The target is a ubiquitin-like domain-containing protein from an alga of the Closterium peracerosum-strigosum-littorale complex, with this sequence: MYIRAKRRVTTYFVYCEPSHKVLQVKHNLEVLCGQPPSDMRLILLHTNALLDDNRTLAEQRVENDAVVALTYRLSDDNEWEPVCIEKPDDGAVDMDHMG

The starting design is an 85-residue minibinder: QKLKDLDIELTEKPYEGGRYILEIRFPNGHTIKQLMKQPPKEIINFIKNLSEENKKKIFEIFDDESDKGIQLYPKFIEELEKINQ

This is the structural model for those sequences.
């Protein structure tokens, strides 16, 4: 199975298994985004549930092709980024220069 | 309106099992990152050699919404992996 972790203009595609803990998913995300698991939060967008590192994807009802928001810890505080997922702009694609 | 080349960056990372990072940047600024088992150059060459119709399908998917595009794109990558094995 796979999930789609989304932050700003980036989608991280992560292959996983229902029996994997969320922490294992975060380790694969670390390879892609460069943030340690302790500095990320994953929020299941369908339920708005914050995913717990020590429980499996199946236990938290994360299904194949699920969309999760990825947020980073702010560097000097125990505060977190707000969820921000930016959609593609169709007009920008048409206006981009080809060179 | 012409199709535009994907801005594809591939980074070799020594990760468990010799995996690679595929990064595809689309002209609209949207970016996809994925861990791959395949050598990056083979994936770049395959995508660049797609027919203009298939390239249009990729752009249409990402223009329509990221959810549809991401779902179809992973299946496309899985077929690429089969071809290289």
């Amino acid at each position: 199975m796979y999930i789609r972790a989304k932050r700003r203009v980036t989608t991280y595609f992560v292959y996983c298994e229902p029996s994997h803990k969320v922490l294992q998913v975060k380790h694969n995300l670390e390879v892609l985004c460069g943030q340690p698991p302790s500095d990320m939060r994953l929020i299941l967008l369908h339920t708005n549930a914050l995913l717990d590192d020590n429980r499996t994807l199946a236990e938290q009802r994360v299904e194949n092709d699920a969309v999760v928001a990825l947020t980073y810890r702010l560097s000097d505080d125990n505060e977190w980024e707000p969820v921000c997922i930016e959609k593609p702009d169709d007009g920008a694609v048409d206006m981009d220069h080809m060179g | 309106q012409k199709l535009k080349d994907l801005d594809i960056e591939l980074t070799e990372k020594p990760y468990e099992g010799g995996r690679y990072i595929l990064e595809i940047r689309f002209p609209n600024g949207h970016t996809i990152k994925q861990l791959m088992k395949q050598p990056p150059k083979e994936i770049i060459n395959f995508i660049k050699n797609l027919s203009e119709e298939n390239k249009k399908k990729i752009f249409e998917i990402f223009d329509d919404e990221s959810d549809k595009g991401i779902q179809l794109y992973p299946k496309f990558i899985e077929e690429l992996e089969k071809i290289n094995q």

The site centers on the edge of a target β-sheet. The binder's third strand pairs with it, T31 and K33 forming backbone hydrogen bonds to target V9, T11 and F13. On one side, binder Y15, I21 and L35 meet a target helix bearing N28, V31 and L32. On the other, binder H30 and E65 reach the target's tail at K87 and P88.

Nothing here was assayed: all structures and effects on binding are a model's predictions. Each mutant is compared with the template, the best design so far. Residues are the binder's unless assigned to the target.

## Mutant 1

What does D63F do in the second helix? Predicted binding is essentially unchanged. The aspartate has no lasting contact, whereas the phenylalanine rests against target P88 and the binder shifts position. Aromatic rings generally sit well on proline, but this contact alone brings no clear benefit, and the starting design remains the template.

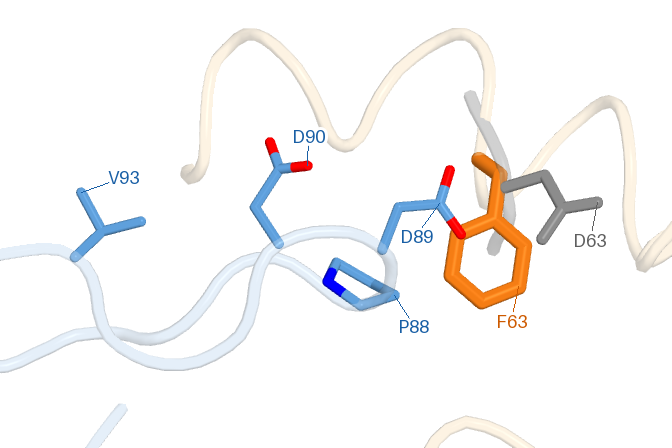
D63F near target P88, D89, D90 and V93, with the old side chain gray, the new one orange and target residues blue. The close-ups each come from a single predicted structure, whose polar contacts are dashed; some don't hold up in repeat predictions, and the text doesn't count them.

## Mutant 2

How do K4Q, I32Q and I70V fare together? No real change is predicted, so the template stays. Position 4 is out of contact either way. On the pairing strand, I32 only grazes target T11, and glutamine grazes target T11 and F13. The shorter V70 gives up a contact with target R4 as the binder moves, which suggests that contact is dispensable.

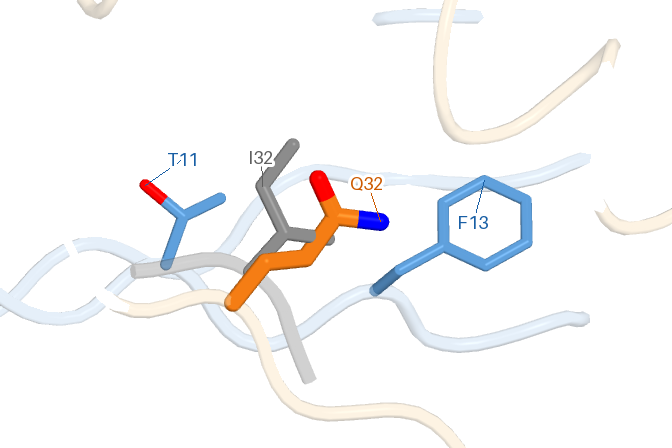
I32Q beside target T11 and F13.

## Mutant 3

What follows from I21E, H30N and T31Y? This mutant is expected to be a weaker binder and is set aside. The model cannot place it reliably, so only the old contacts offer clues. I21 lies against target V31 and L32, a greasy patch ill suited to a charge. H30 touches target V9 and P88, and T31 pairs with the target strand beside its T10. Any of the substitutions could be responsible.

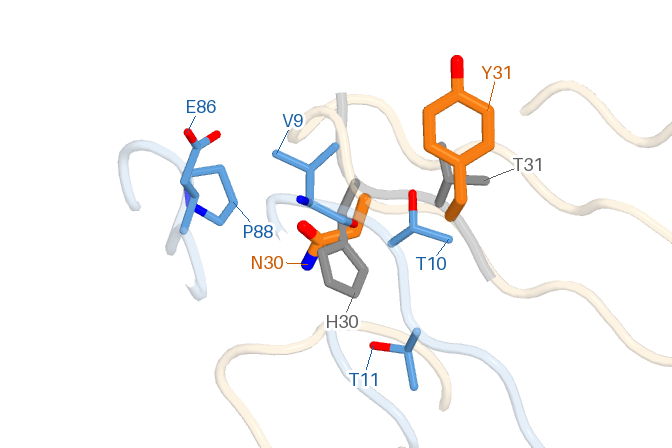
T31Y and H30N with target V9, T10, T11, E86 and P88.

## Mutant 4

What happens when D63F is combined with E65P and D67S? The result is a predicted gain, and this mutant becomes the template. The binder repositions, with F63 against target T11 and P88. P65 gives up the glutamate's salt bridge to target K87 and brushes target residues including K6 and I85. The backbone of S67 bonds to target R4, where D67 had no steady partner.

Nearby, F59 reaches target P88 and the F62 backbone bonds to target K6, while I21 leaves target V31 and H30 loses its hydrogen bond to target V9. Since D63F alone is neutral, the loop substitutions probably matter, perhaps by reshaping the backbone, though their shares are unknown.

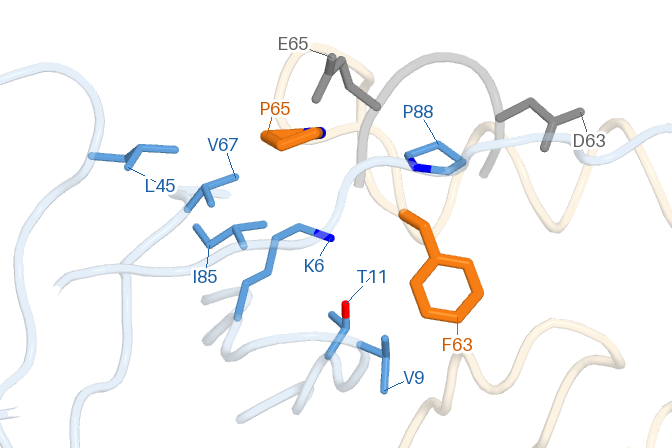
D63F and E65P near target K6, T11, I85 and P88, with the old binder overlaid on the new pose.

## Mutant 5

Does I32V alter binding? The prediction stays about level, and the template is kept. I32 now lies against target F13, whereas valine, one carbon smaller, only skims target T11. F63 also loses touch with target T11. Trimming this side chain appears to be tolerated.

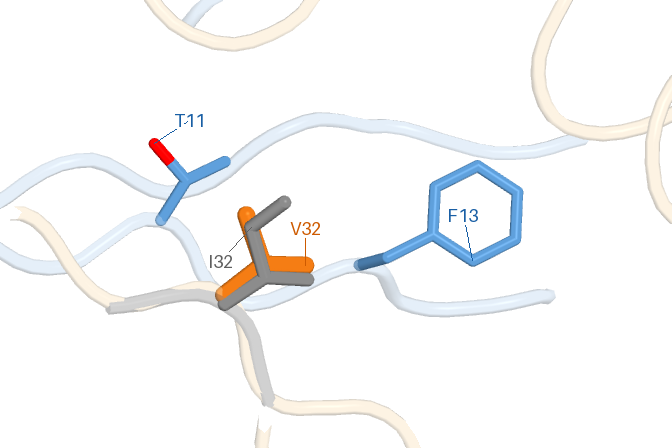
I32V next to target T11 and F13.

## Mutant 6

What is the effect of Y15F, T31S and L35H? Together they are predicted to be neutral, and none is carried forward. F15 keeps the tyrosine's contact with target V31. S31 preserves the strand pairing and hydrogen-bonds to target T10, which threonine simply leaned on. H35 trades leucine's contact with target V31 for target N28 and L32, bonding to the backbone of the former. The binder shifts and adds contacts from K13 and Y73, apparently exchanging one workable arrangement for another.

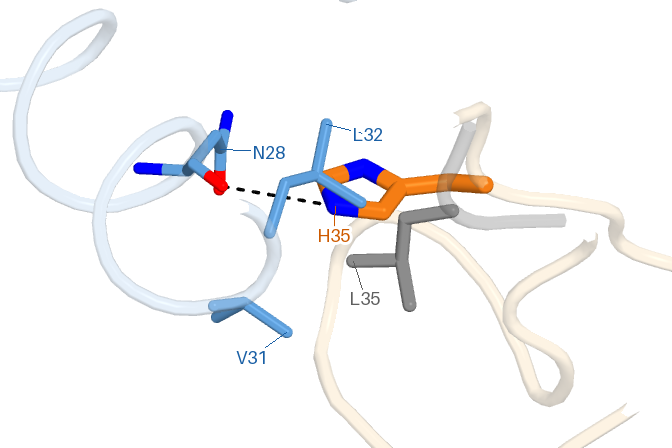
L35H among target N28, V31 and L32.

## Mutant 7

Where do H30R, L35W and S67G lead? They bring a predicted loss and are dropped. No trustworthy placement emerges to show why. In the template, H30 fits among target V9, E86 and P88, L35 touches target V31, and the S67 backbone bonds to target R4. A long charged side chain, a bulky ring or a more flexible loop could each disturb that fit.

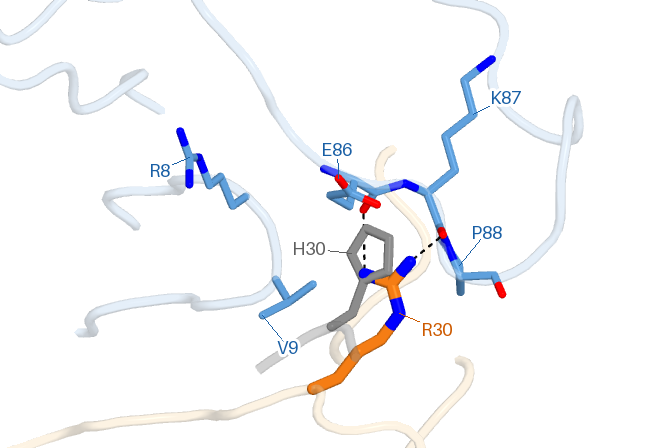
H30R near target R8, V9, E86, K87 and P88.

## Mutant 8

How does the template respond to L6M, G29T and F63M? A weaker binder is expected, so the template stands. Position 6 stays clear of the target. G29 only grazes target V9, while threonine bonds to the backbone of target D89. M63 keeps target P88 and gains a backbone bond to target K6, but loses target T11. The new hydrogen bonds may not repay losing an aromatic ring or glycine's backbone freedom.

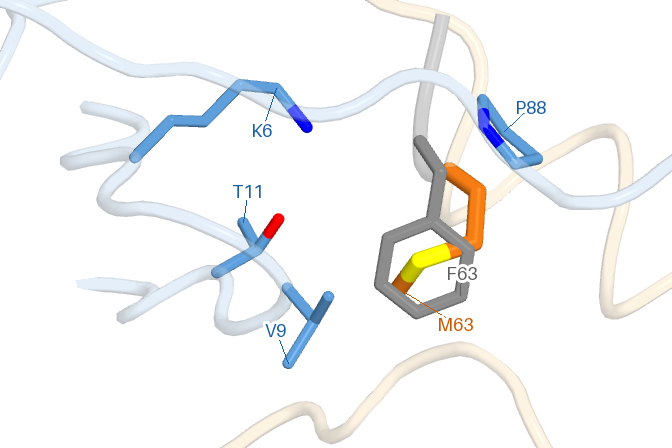
F63M with target K6, V9, T11 and P88.

## Mutant 9

What does F62V do in the second helix? It gives a predicted loss and is not kept. F62 touches target F13 and bonds through its backbone to target K6; valine holds neither. As the binder shifts, I21 regains target V31, but F59, F63 and S67 lose contacts with target P88, T11 and R4, respectively. Short and β-branched, valine is a poor helix former and may unsettle this whole stretch.

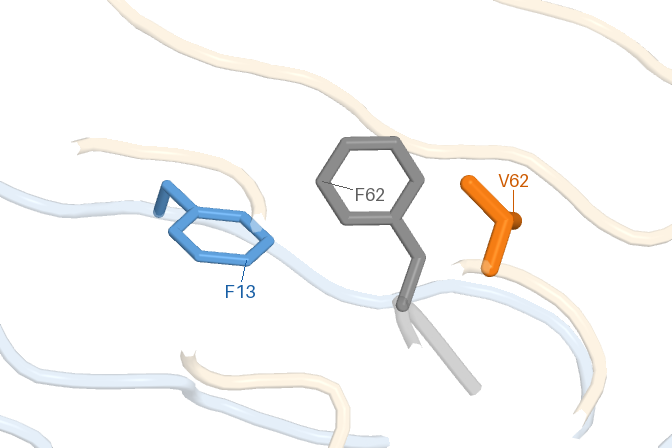
F62V beside target F13.

## Mutant 10

What comes of Q34I on the pairing strand? The mutant is expected to be a stronger binder and takes over as the template. Both side chains lie against target F13, but isoleucine offers the ring a wholly nonpolar surface and favors strand geometry, either of which could explain the gain. Neighboring L35 adds contacts with target N28 and L32, and R19 bonds to target N28, although F63 leaves target T11.

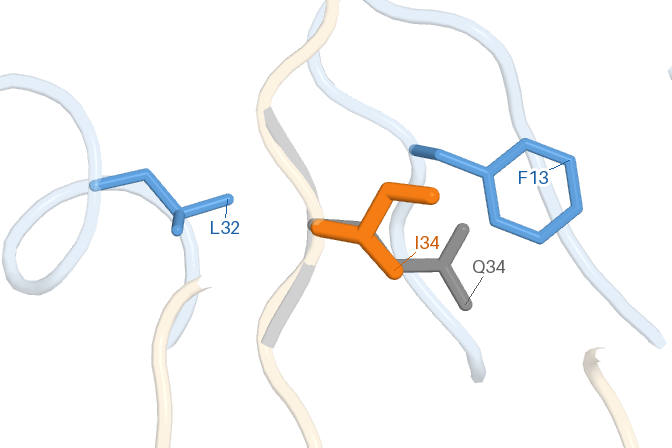
Q34I with target F13 and L32.

## Mutant 11

What do P14K, H30F and F62L do together? They produce a large predicted gain, and all pass into the template. Position 14 has no steady target contact before or after. F30 keeps histidine's contacts with target V9, E86 and P88 and adds target K87. L62 retains the backbone bond to target K6 but releases target T11 and F13, which I32 now covers. P65 settles against target K6, while I61 and I77 lose contacts.

A less polar ring at 30 may suit the surrounding hydrocarbon, leucine may make room for I32, and removing a proline may steady the first strand. No substitution can be credited individually.

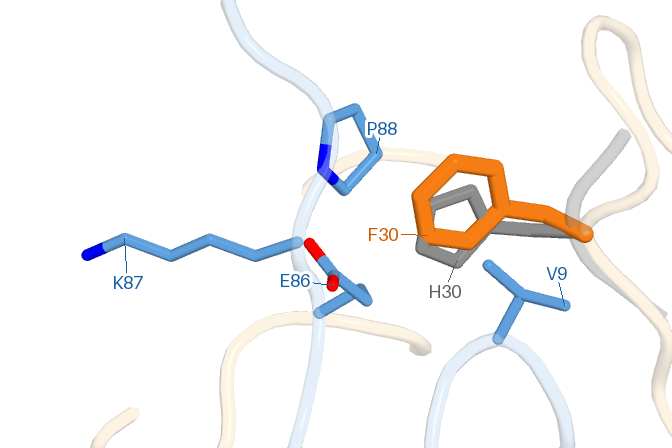
H30F among target V9, E86, K87 and P88.

## Mutant 12

What about K2L, near the binder's N-terminus? A large loss is predicted, and the lysine stays. Neither residue makes steady contact with the target. Elsewhere, I32 loses target T11, while T31, I61 and F63 gain contacts. These small rearrangements do not explain so large an effect.

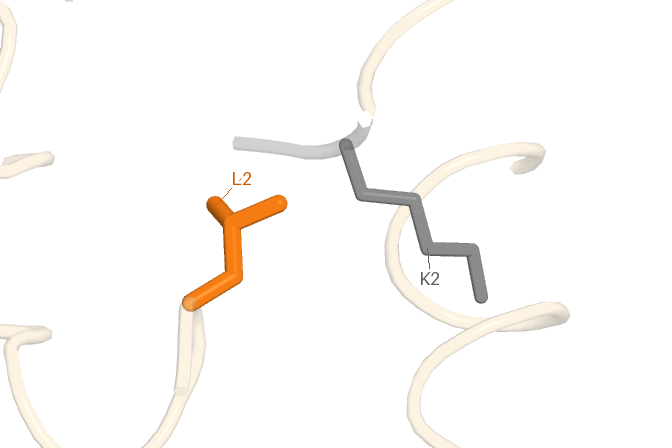
K2L, with the old binder overlaid on the new pose and no target residue close enough to draw.

## Mutant 13

How do F30H, L62F and N84Q compare with the template? The mutant is expected to bind more weakly and is discarded. H30 touches target V9 and E86 but not the target's K87 or P88. F62 reclaims target T11 and F13 as I32 loses both, and P65 leaves target K6. Q84 meets target Y15 just as asparagine does. Since K14 is still present, this points toward F30, L62 or both contributing to the earlier gain, though N84Q clouds the comparison.

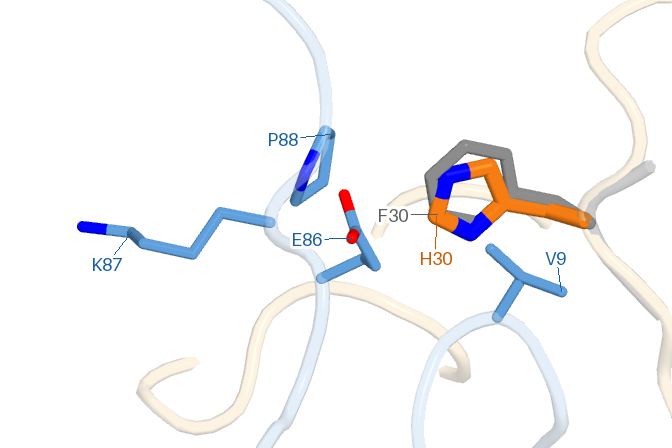
F30H with target V9, E86, K87 and P88.

## Mutant 14

What results from I34L, F63L and N84M? The outcome is a predicted loss, leaving the template in place. L34 still touches target F13, L63 keeps target P88 and adds a backbone bond to target K6, and M84 extends from target Y15 to the target's Y2 and F13. However, the binder shifts, parting I32 from target T11 and F59 from target P88. Added contacts at the edge may not compensate for a poorer central fit.

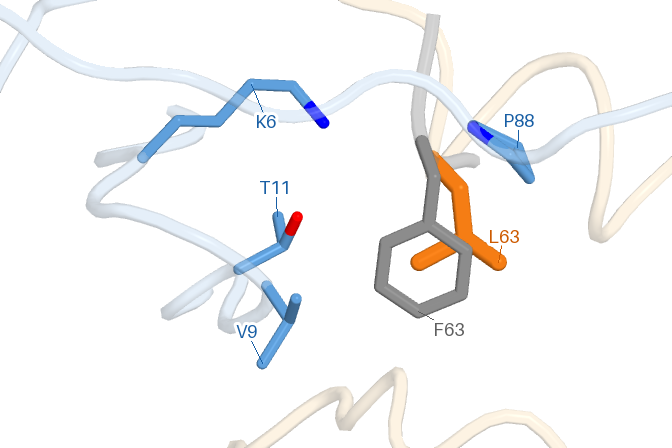
F63L near target K6, V9, T11 and P88.

## Mutant 15

What do Q1F, F30W and T31L bring? This is expected to be a much weaker binder, and it is not adopted. F1 brushes target D94 and M95, where glutamine had no steady contact. W30 keeps target V9, K87 and P88 but loses target E86. L31 maintains the strand pairing and adds contact with target T10. The binder moves and I32 leaves target T11. Extra bulk on the pairing strand may be the trouble, though it is not tested alone.

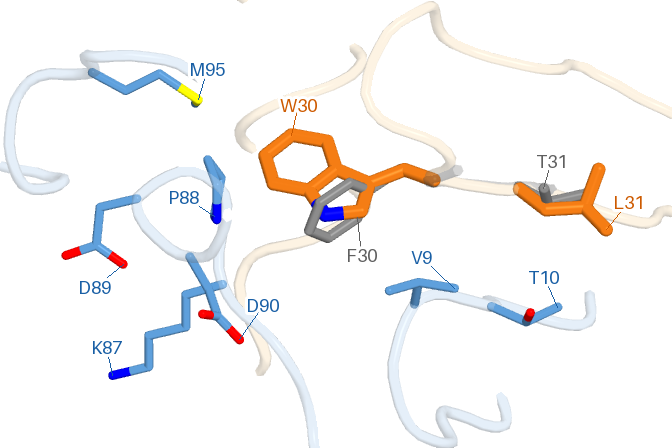
F30W and T31L with target V9, T10, K87 and P88.

## Mutant 16

Does R19N on the second strand matter? It causes a predicted loss, so arginine is retained. R19 just reaches target N28, while the shorter asparagine has no steady contact, and F63 regains target T11. Reach or charge may count here, but so faint a contact explains little.

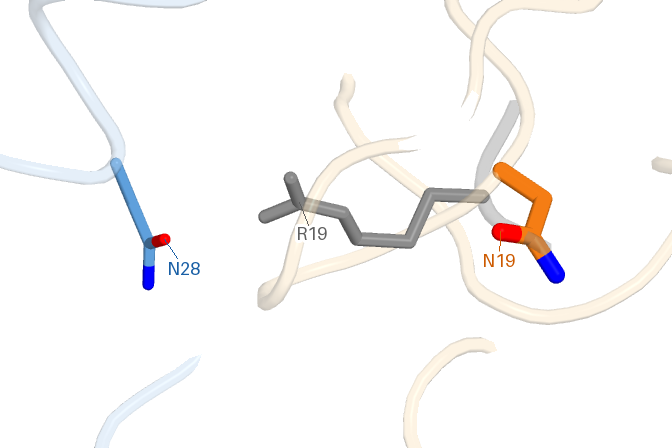
R19N near target N28.

## The final design

Mutant 11 is the best overall, a large predicted gain over the start, with a confidently modelled interface. It carries P14K, H30F, Q34I, F62L, D63F, E65P and D67S: QKLKDLDIELTEKKYEGGRYILEIRFPNGFTIKILMKQPPKEIINFIKNLSEENKKKIFEILFDPSSKGIQLYPKFIEELEKINQ

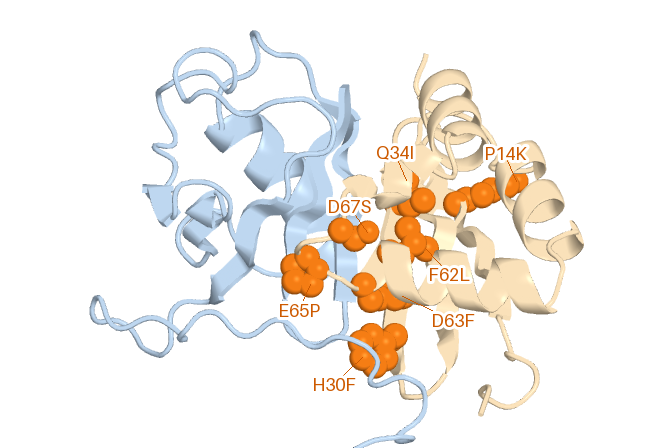
The final complex, with the target pale blue, the binder pale orange and side chains that differ from the start as orange spheres.

## What this target wants

The predictions favor a strand paired with target V9, T11 and F13 through the backbones of T31 and K33, flanked by nonpolar side chains. Isoleucine at 34, against target F13, is the only improvement shown in isolation. I32 covers target T11 and F13, while Y15, I21 and L35 cover the target helix around V31 and L32.

The favored design also gathers phenylalanines at 30, 59 and 63 around target P88. Leucine at 62 and the loop holding P65 and S67 present backbone to target K6 and R4, and the starting salt bridge to target K87 is dispensable.

The predictions argue against valine at 62, asparagine at 19 and, for unclear reasons, leucine at 2. Bulky residues at 31, asparagine, arginine or tryptophan at 30, and methionine or leucine at 63 are also suspect, though each appears only alongside other substitutions.